# Mutational analysis of a nanobody designed against a ribonuclease P protein

The target was the ribonuclease P protein component from Chloroflexota: MHKKHRLRANADIERLRREGRSQAHPLLVILMLPNDREISRFGFAVGRRIGNAARRNQIKRRMREAVRHRLARQEVSSGWDVLLIARRPIAEASYQQVDEAIGLLLRRAKLVNEGLL

The starting nanobody, numbered sequentially like the target rather than by an antibody scheme, was: QVQLVESGGGLVQAGGSLRLSCTASGRTFSIKTMAWFRQAPGKERDRVSAIYPGLDMTWYHDSVKGRFTISRDNAKNTVYLQMNSLKPEDTAVYYCAASLRRGGVRVSNYDYWGQGTQVTVSS

Predicted structure:
């Protein structure tokens, strides 16, 4: 995922956890806030309860890829900070299930462009 | 299409208040963002505040947080900007803008624009 789309600063992540609008899916939670930038930024959290370090990194890579291909296709609205937080069932999910869950959450949050018509 | 008409601008003393209104007409159901921008002489047009229909969320530029409040009256298709504790630095032409997407801070993110209303804050 391109560096410009990465949400990295601890202060931004903390504000998002404190003030962000949330929506839940069985596999993960989305938190979102509008930002003051030209682009949307994404962070990913996978807690220690979900697995060992290798497993958590694999889950993060899957979540990043699901977001990356949507950004590459310009499917995501600009100007949002987003944190995706894994829930325990994600450890047993396929990539396709993770990808579909992220797509559904982005749509429910009204962060997707409905396509070029 | 969408037409936007602003009102409520004027001359006010520093520390005073104004309320801007922006009424939308036409195919308003497709609007995903409404925003206020401002442009002072010799400066770029900057987003001041935004409201996101259907999300119960608002956004404010740091320079106006705590002083300005954006709100929406769904029945009247109208967005308001309540501007309190006005400063000379707030002097600008204020523009209402609408986007068919969840828009960002860039002028290019907005599909429809009003003609602007002047706000002048005297010291």
């Amino acid at each position: 995922m391109h560096k410009k789309h990465r949400l990295r600063a601890n202060a931004d992540i903390e504000r998002l956890r404190r003030e962000g609008r949330s929506q839940a899916h069985p596999l993960l939670v989305i938190l979102m806030l509008p930002n003051d930038r030209e682009i949307s930024r994404f962070g990913f959290a996978v807690g220690r309860r979900i697995g060992n370090a290798a497993r958590r990194n694999q889950i993060k890579r899957r979540m990043r890829e699901a977001v990356r291909h949507r950004l590459a296709r310009q499917e995501v609205s600009s100007g949002w900070d987003v944190l995706l937080i894994a829930r325990r069932p994600i450890a047993e999910a396929s990539y396709q299930q993770v990808d579909e869950a992220i797509g559904l959450l982005l749509r429910r949050a009204k962060l997707v462009n409905e396509g070029l018509l | 299409q969408v037409q936007l008409v602003e009102s409520g601008g004027g001359l006010v003393q520093a520390g005073g208040s104004l309320r801007l209104s922006c009424t939308a007409s036409g195919r308003t159901f497709s609007i995903k963002t409404m925003a206020w921008f401002r442009q002072a002489p010799g400066k770029e047009r900057d987003r001041v505040s935004a409201i996101y229909p259907g999300l119960d969320m608002t956004w404010y530029h740091d320079s106006v947080k705590g002083r300005f409040t954006i709100s929406r009256d769904n029945a009247k298709n109208t967005v308001y900007l309540q501007m309190n504790s006005l400063k000379p630095e707030d002097t600008a032409v204020y523009y209402c803008a609408a986007s068919l997407r969840r828009g960002g801070v860039r002028v290019s993110n907005y599909d429809y624009w009003g003609q602007g209303t002047q706000v002048t804050v005297s010291s």

Every structure and binding effect described here was predicted by computation, not measured.

## CDR2 and CDR3 around the target's Trp80

The first step introduced Tyr52→Phe in CDR2 of the binder. Tyr52 had no assignable contacts, since the starting design could not be placed reliably on the target. The mutation appeared beneficial to predicted binding and was carried forward as the working design. Phe52 lay against the target's Pro34 and Trp80, a largely nonpolar surface that probably suited a ring without a hydroxyl group.

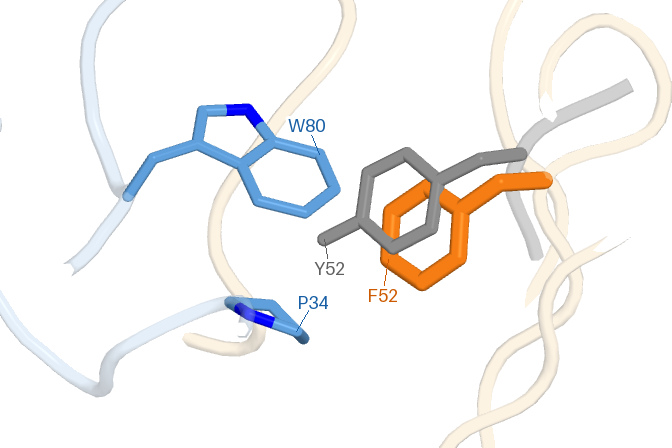
Tyr52→Phe beside the target's Pro34 and Trp80, with the old side chain gray, the new one orange and target residues blue. Each close-up shows one of several predicted models, with close polar atoms joined by dashes; the discussion ignores those that don't recur across predictions.

Leu55→Val + Leu100→Phe + Gly104→Lys followed. Leu55 had rested on the target's Trp80 and Lys110 and made a backbone hydrogen bond to its Arg21. In CDR3, Leu100 had no lasting contact, while Gly104 was bonded backbone to backbone with the target's Gly79. These substitutions sharply reduced predicted affinity and were discarded. No dependable binding mode remained, and the loss could not be traced to any single mutation.

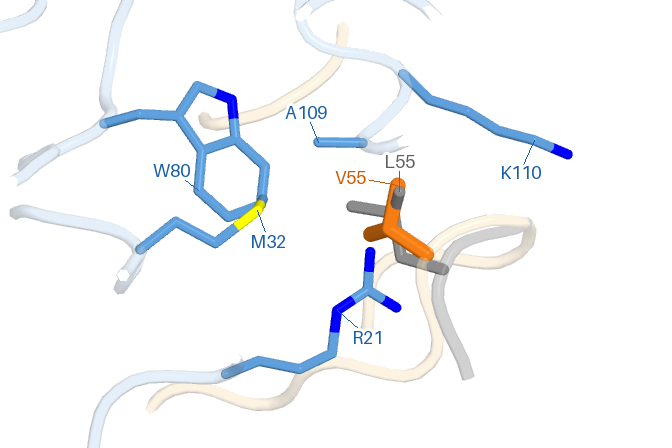
Leu55→Val among the target's Arg21, Met32, Trp80, Ala109 and Lys110.

Gly103→Lys altered a CDR3 residue that only grazed the target's Ser78, Gly79 and Trp80. The modelled interaction gained greatly in strength, and this variant became the working design. Lys103 touched the same residues just as lightly, although the binder's Arg106 gained a hydrogen bond to the backbone of the target's Asp36. The benefit may have been indirect, since replacing a glycine restricts the shapes a loop can adopt.

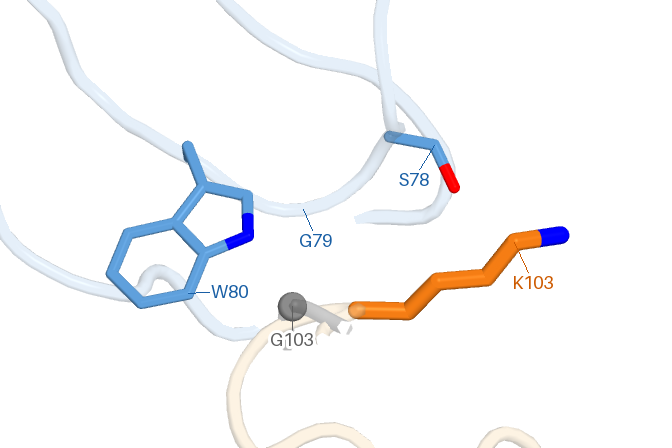
Gly103→Lys near the target's Ser78, Gly79 and Trp80.

Gly104→Tyr changed the neighbouring glycine, which now brushed the target's Pro34, Asn35, Ser78, Gly79 and Trp80. With this mutation the complex was expected to be far less stable, and it was not kept. The binder could no longer be positioned with confidence, perhaps because an aromatic ring had no room between these target segments.

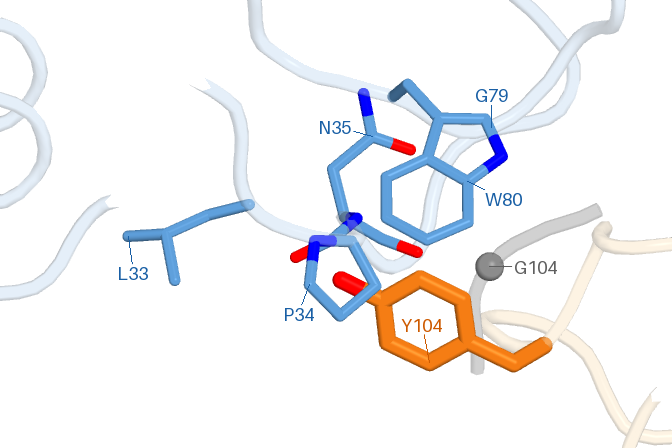
Gly104→Tyr laid onto the earlier design's pose, near the target's Pro34, Asn35, Gly79 and Trp80.

Gly104→Gln placed a slimmer, polar side chain at the same lightly touching position. It appeared severely detrimental to predicted binding and was rejected. Gln104 hydrogen-bonded to the backbone of the target's Asn35 and Gly79, and contacts shifted elsewhere: the binder's Trp59 and Val105 gained packing, but its Arg47 and Asp62 lost their salt bridges to the target's Asp36 and Arg15, respectively. Accommodating the side chain seemed to have displaced the binder.

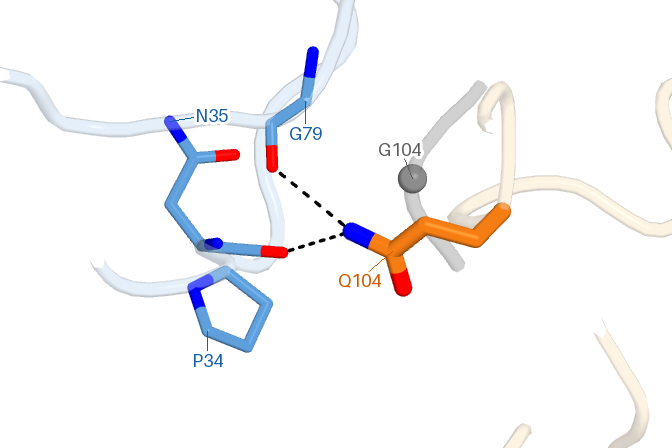
Gly104→Gln near the target's Pro34, Asn35 and Gly79, with the old binder laid onto the new pose.

Phe52→Met exchanged the ring lying on the target's Pro34 and Trp80 for a flexible chain. The substitution greatly reduced computed affinity, so phenylalanine stayed. Met52 reached the same partners, leaving the loss unexplained by contacts alone. A rigid, flat ring may simply have fitted proline and tryptophan more closely.

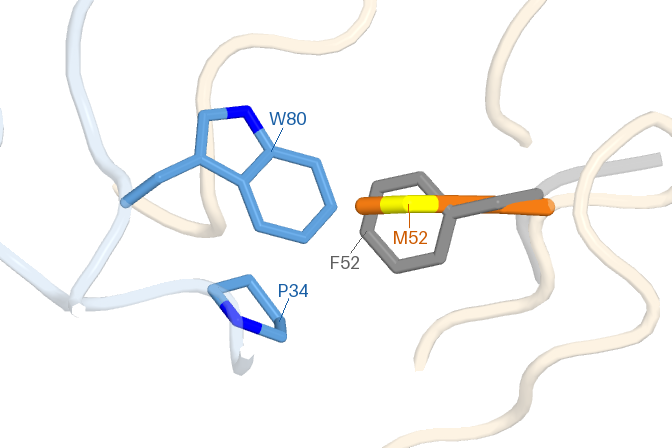
Phe52→Met against the target's Pro34 and Trp80.

## The periphery and the target's Glu38

Phe29→Ser + Asn109→Arg + Tyr110→Phe changed a CDR1 residue and two in CDR3, none in sustained contact with the target. The predicted interaction gained strength over the working design, and all three were carried forward. Only Arg109 reached the target, hydrogen-bonding to Ser78 and the backbone of Glu38. The binder's Asp56 and Arg102 also gained backbone hydrogen bonds to the target's Arg21 and Ser77, respectively. Arginine's reach offered a plausible explanation, but its contribution was not isolated.

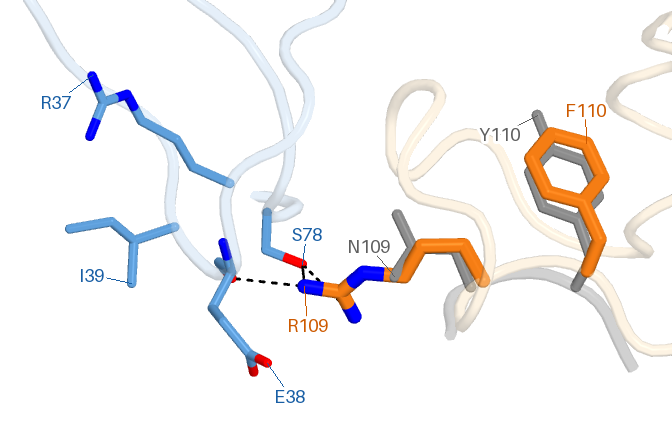
Asn109→Arg + Tyr110→Phe near the target's Arg37, Glu38, Ile39 and Ser78.

Ser108→Asn concerned another CDR3 residue without a steady partner. The complex was expected to be about as stable as before, and the working design was unchanged. Asn108 hydrogen-bonded to the target's Glu38, while the binder's Leu55 lost its packing on the target's Trp80. These changes may have cancelled, or the new bond may have offered little over bonding to water.

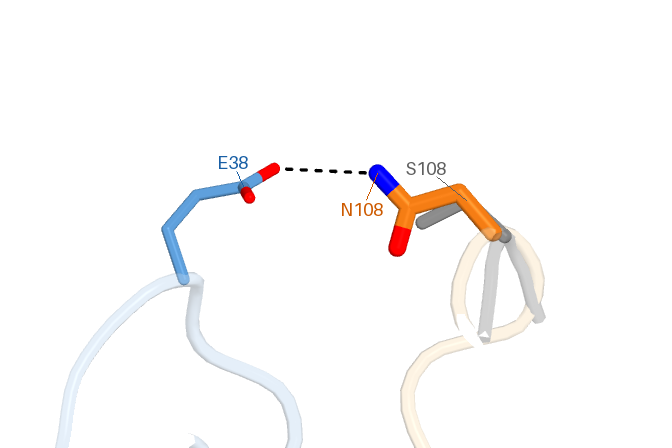
Ser108→Asn beside the target's Glu38.

## The target's strands and adjoining loops

Met57→Ile modified a CDR2 residue that sat on the target's Arg21, Leu33 and Trp80. The mutation appeared detrimental to predicted binding and was dropped. Ile57 touched Met32 in place of Leu33, and the binder's Leu55 lost its backbone hydrogen bond to Arg21. An unbranched, flexible side chain probably followed this strand surface better than one branched near the backbone.

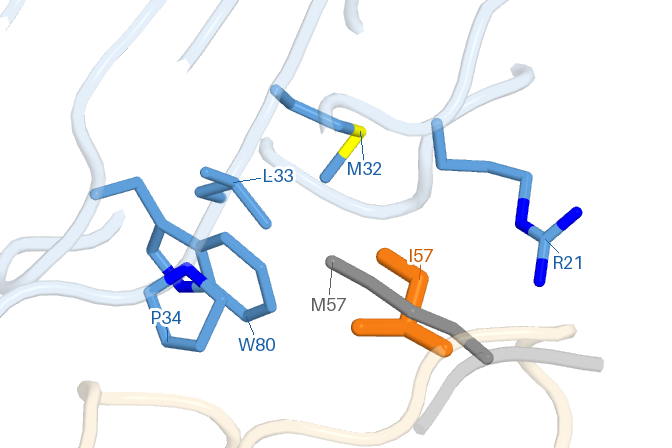
Met57→Ile against the target's Arg21, Met32, Leu33 and Trp80.

The next step combined Pro53→Leu + Arg106→Gly + Ser108→Asn. Pro53 and Ser108 had no persistent contacts, whereas Arg106 lay along the target's Asp36, Arg37 and Glu38, bonding to the Asp36 backbone and forming a salt bridge with Glu38. The substitutions reduced predicted affinity and were not retained. Gly106 merely skimmed Asn35 and Asp36, and neither Leu53 nor Asn108 engaged the target. As Ser108→Asn had been neutral alone, the likelier causes were lost packing at 106 or an altered CDR2 shape without proline.

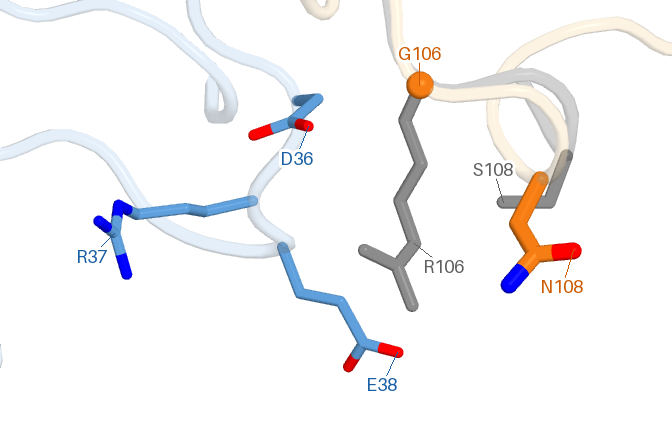
Arg106→Gly + Ser108→Asn near the target's Asp36, Arg37 and Glu38.

Leu55→Phe enlarged a residue that packed against the target's Trp80, Ala109 and Lys110 and bonded to Arg21 through its backbone. The modelled interaction lost strength against the working design, so leucine remained. Phe55 kept all these contacts and added the target's Met32. The contacts thus gave no clear reason for the decline, though the ring may have been too bulky to sit comfortably.

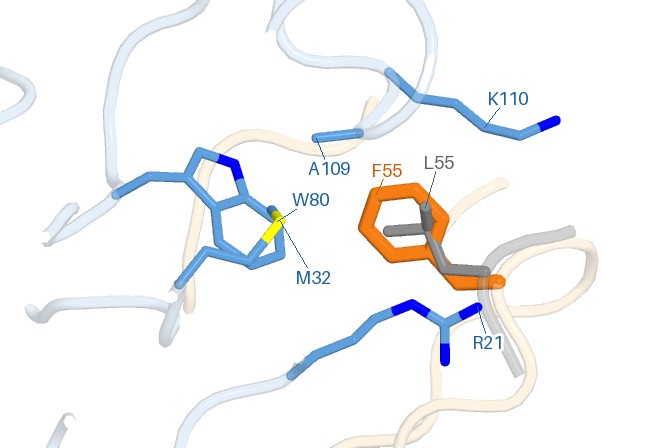
Leu55→Phe among the target's Arg21, Met32, Trp80, Ala109 and Lys110.

Gly104→Glu introduced an acid where the binder passed close to the target's Pro34, Asn35 and Ser78 to Trp80. The complex was predicted to be much less stable, and the mutation was abandoned. No reliable placement emerged. Aromatic, neutral polar and acidic replacements had now each fared poorly alone, suggesting a need for glycine's small size or backbone freedom.

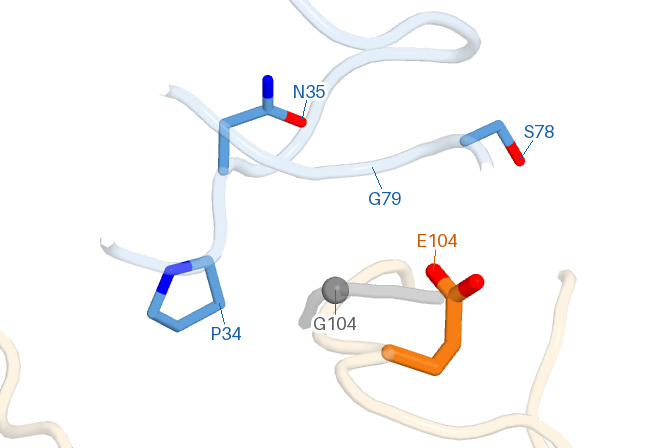
Gly104→Glu laid onto the earlier design's pose, near the target's Pro34, Asn35, Ser78 and Gly79.

## CDR1 and the central contacts

Ile31→Leu swapped isomers at a CDR1 position with no steady target contact. It appeared inconsequential for predicted binding and was not adopted. Leu31 also stayed clear of the target, which presumably left the interface undisturbed.

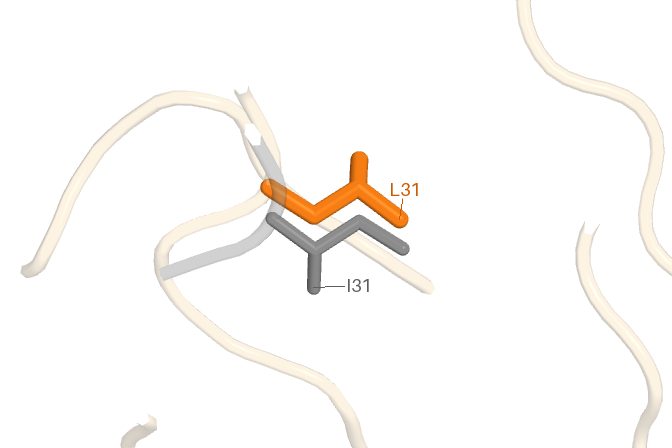
Ile31→Leu, with no target residue close enough to be drawn.

Phe52→Tyr + Leu55→Phe + Lys103→Met altered three binder residues around the target's Trp80. Phe52 and Leu55 had packed against it, and Lys103 had touched it only lightly. The substitutions greatly reduced computed affinity and were discarded. Tyr52 kept its packing partners, but Phe55 lost both Trp80 and the backbone bond to Arg21, and Met103 remained marginal. The binder's Arg102 and Arg109 also lost their bonds to the target's Ser77 and Ser78, respectively. Tyr52 and Phe55 had each been unfavorable before, so methionine could not be blamed specifically.

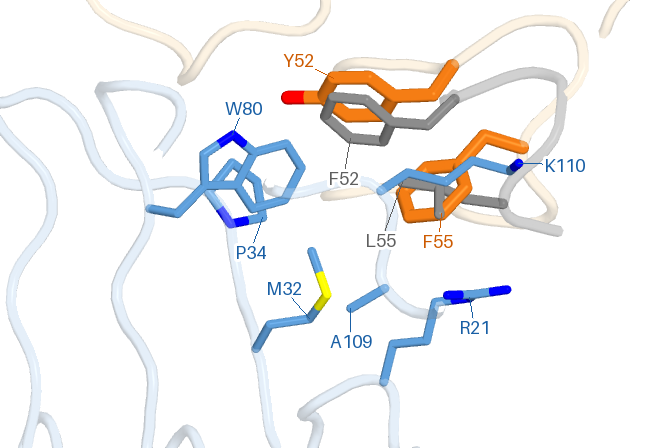
Phe52→Tyr + Leu55→Phe near the target's Arg21, Met32, Pro34, Trp80 and Lys110.

## The basic residues of CDR3

Arg102→Val + Lys103→Gly + Arg106→Gly removed three positive charges. Arg102 had made backbone hydrogen bonds to the target's Ser77 and Trp80 and leaned on its Lys110. Lys103 had skirted the target's Ser77 to Trp80, and Arg106 had covered Asp36 to Glu38. The predicted interaction lost much of its strength, and the working design stood. All three replacements made only glancing contact, and new bonds from the binder's Arg101, Gly104 and Ser108 did not compensate. Lost packing and a looser loop may both have contributed.

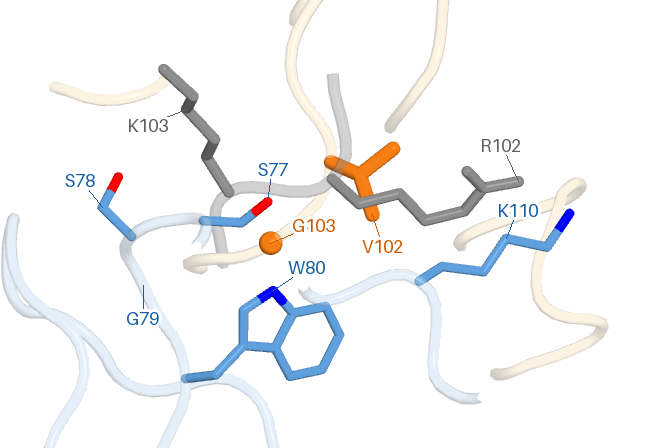
Arg102→Val + Lys103→Gly near the target's Ser77, Ser78, Gly79, Trp80 and Lys110.

Arg102→Tyr + Lys103→Gly + Arg106→Lys revisited the same positions, with their contacts to the target's Ser77 to Trp80, Lys110 and Asp36 to Glu38. The complex was expected to be less stable, and the set was rejected. Tyr102 held on to Trp80 and Lys110 but not Ser77, and Gly103 barely met the target. Lys106 preserved the packing and salt bridge, though not the bond to the Asp36 backbone. These retained contacts may have explained the milder loss than in the preceding step, while restoring Gly103 could have accounted for some of both declines.

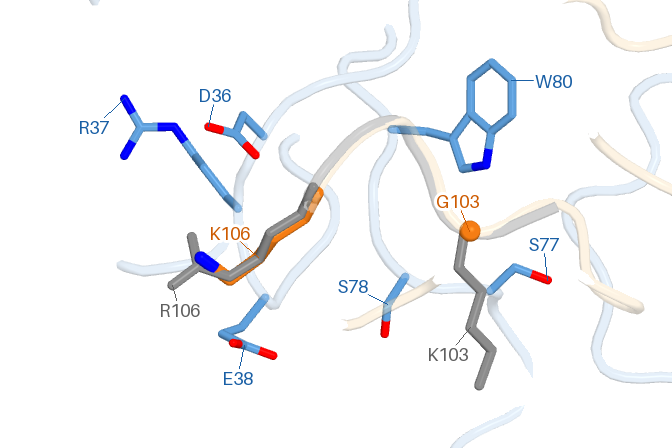
Lys103→Gly + Arg106→Lys near the target's Asp36 to Glu38, Ser77, Ser78 and Trp80.

Arg106→Leu changed only the residue that lay along the target's Asp36 to Glu38 and formed the salt bridge with Glu38. The mutation appeared inconsequential for predicted binding, and arginine was kept. Leu106 packed on the same stretch without the salt bridge or hydrogen bond. Covering this loop therefore seemed to matter more than pairing charges with it.

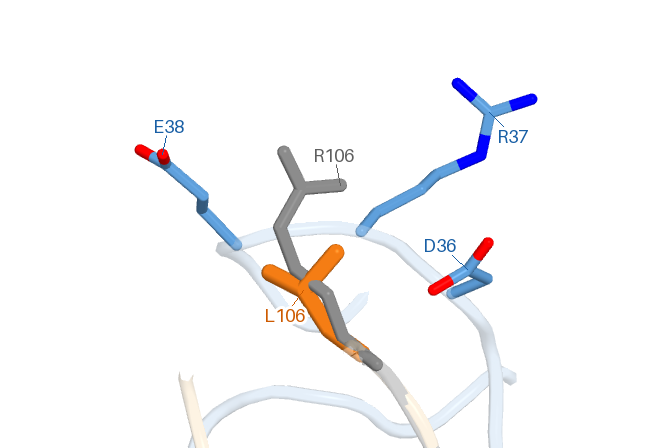
Arg106→Leu along the target's Asp36, Arg37 and Glu38.

Lys103→Ser shortened the side chain at the edge of the target's Ser77 to Trp80 segment. The substitution was roughly neutral with respect to predicted affinity and was not carried forward. Ser103 also made only faint contact, and the bonds from the binder's Arg102 and Arg109 to the target's Ser77 and Ser78 disappeared at little apparent cost. Lysine's earlier benefit thus probably owed more to replacing glycine than to charge or length.

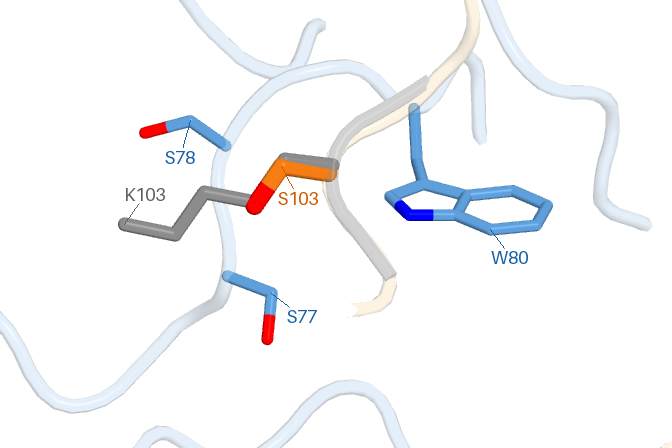
Lys103→Ser near the target's Ser77, Ser78 and Trp80.

## The resulting interface

The best design overall carried Phe29→Ser + Tyr52→Phe + Gly103→Lys + Asn109→Arg + Tyr110→Phe. It was predicted to bind far better than the starting nanobody, through a confidently modelled interface.

Its sequence was: QVQLVESGGGLVQAGGSLRLSCTASGRTSSIKTMAWFRQAPGKERDRVSAIFPGLDMTWYHDSVKGRFTISRDNAKNTVYLQMNSLKPEDTAVYYCAASLRRKGVRVSRFDYWGQGTQVTVSS

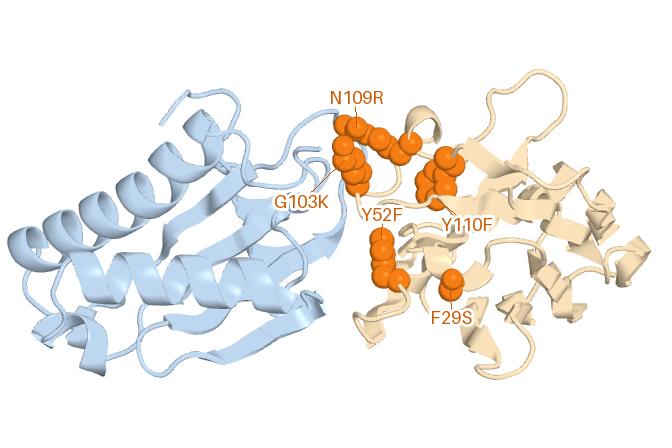
The whole final complex, with the target pale blue, the binder pale orange and side chains that differ from the start as orange spheres.

The predictions favored nonpolar CDR2 side chains around the target's Pro34 and Trp80: phenylalanine at binder position 52, leucine at 55 and methionine at 57, with Trp59 also resting on Pro34. Backbone hydrogen bonds from Leu55 and Asp56 tied this loop to the target's Arg21. The binder's framework residues Arg47, Asp62 and Lys65 formed salt bridges with the target's Asp36, Arg15 and Glu19, respectively, although these positions were never varied.

In CDR3, the predictions favored glycine at 104 but lysine or serine at 103, and a side chain at 106 large enough to cover the target's Asp36 to Glu38, whether charged or not. Val105 bonded backbone to backbone with the target's Asn35. Arginines at 102 and 109 belonged to the best design, but neither was tested alone.

The predictions argued against tyrosine or methionine at 52, phenylalanine at 55, isoleucine at 57, a return to glycine at 103 and, most consistently, any of the side chains tried at 104. Across these steps, fit appeared to matter more than additional polar contacts.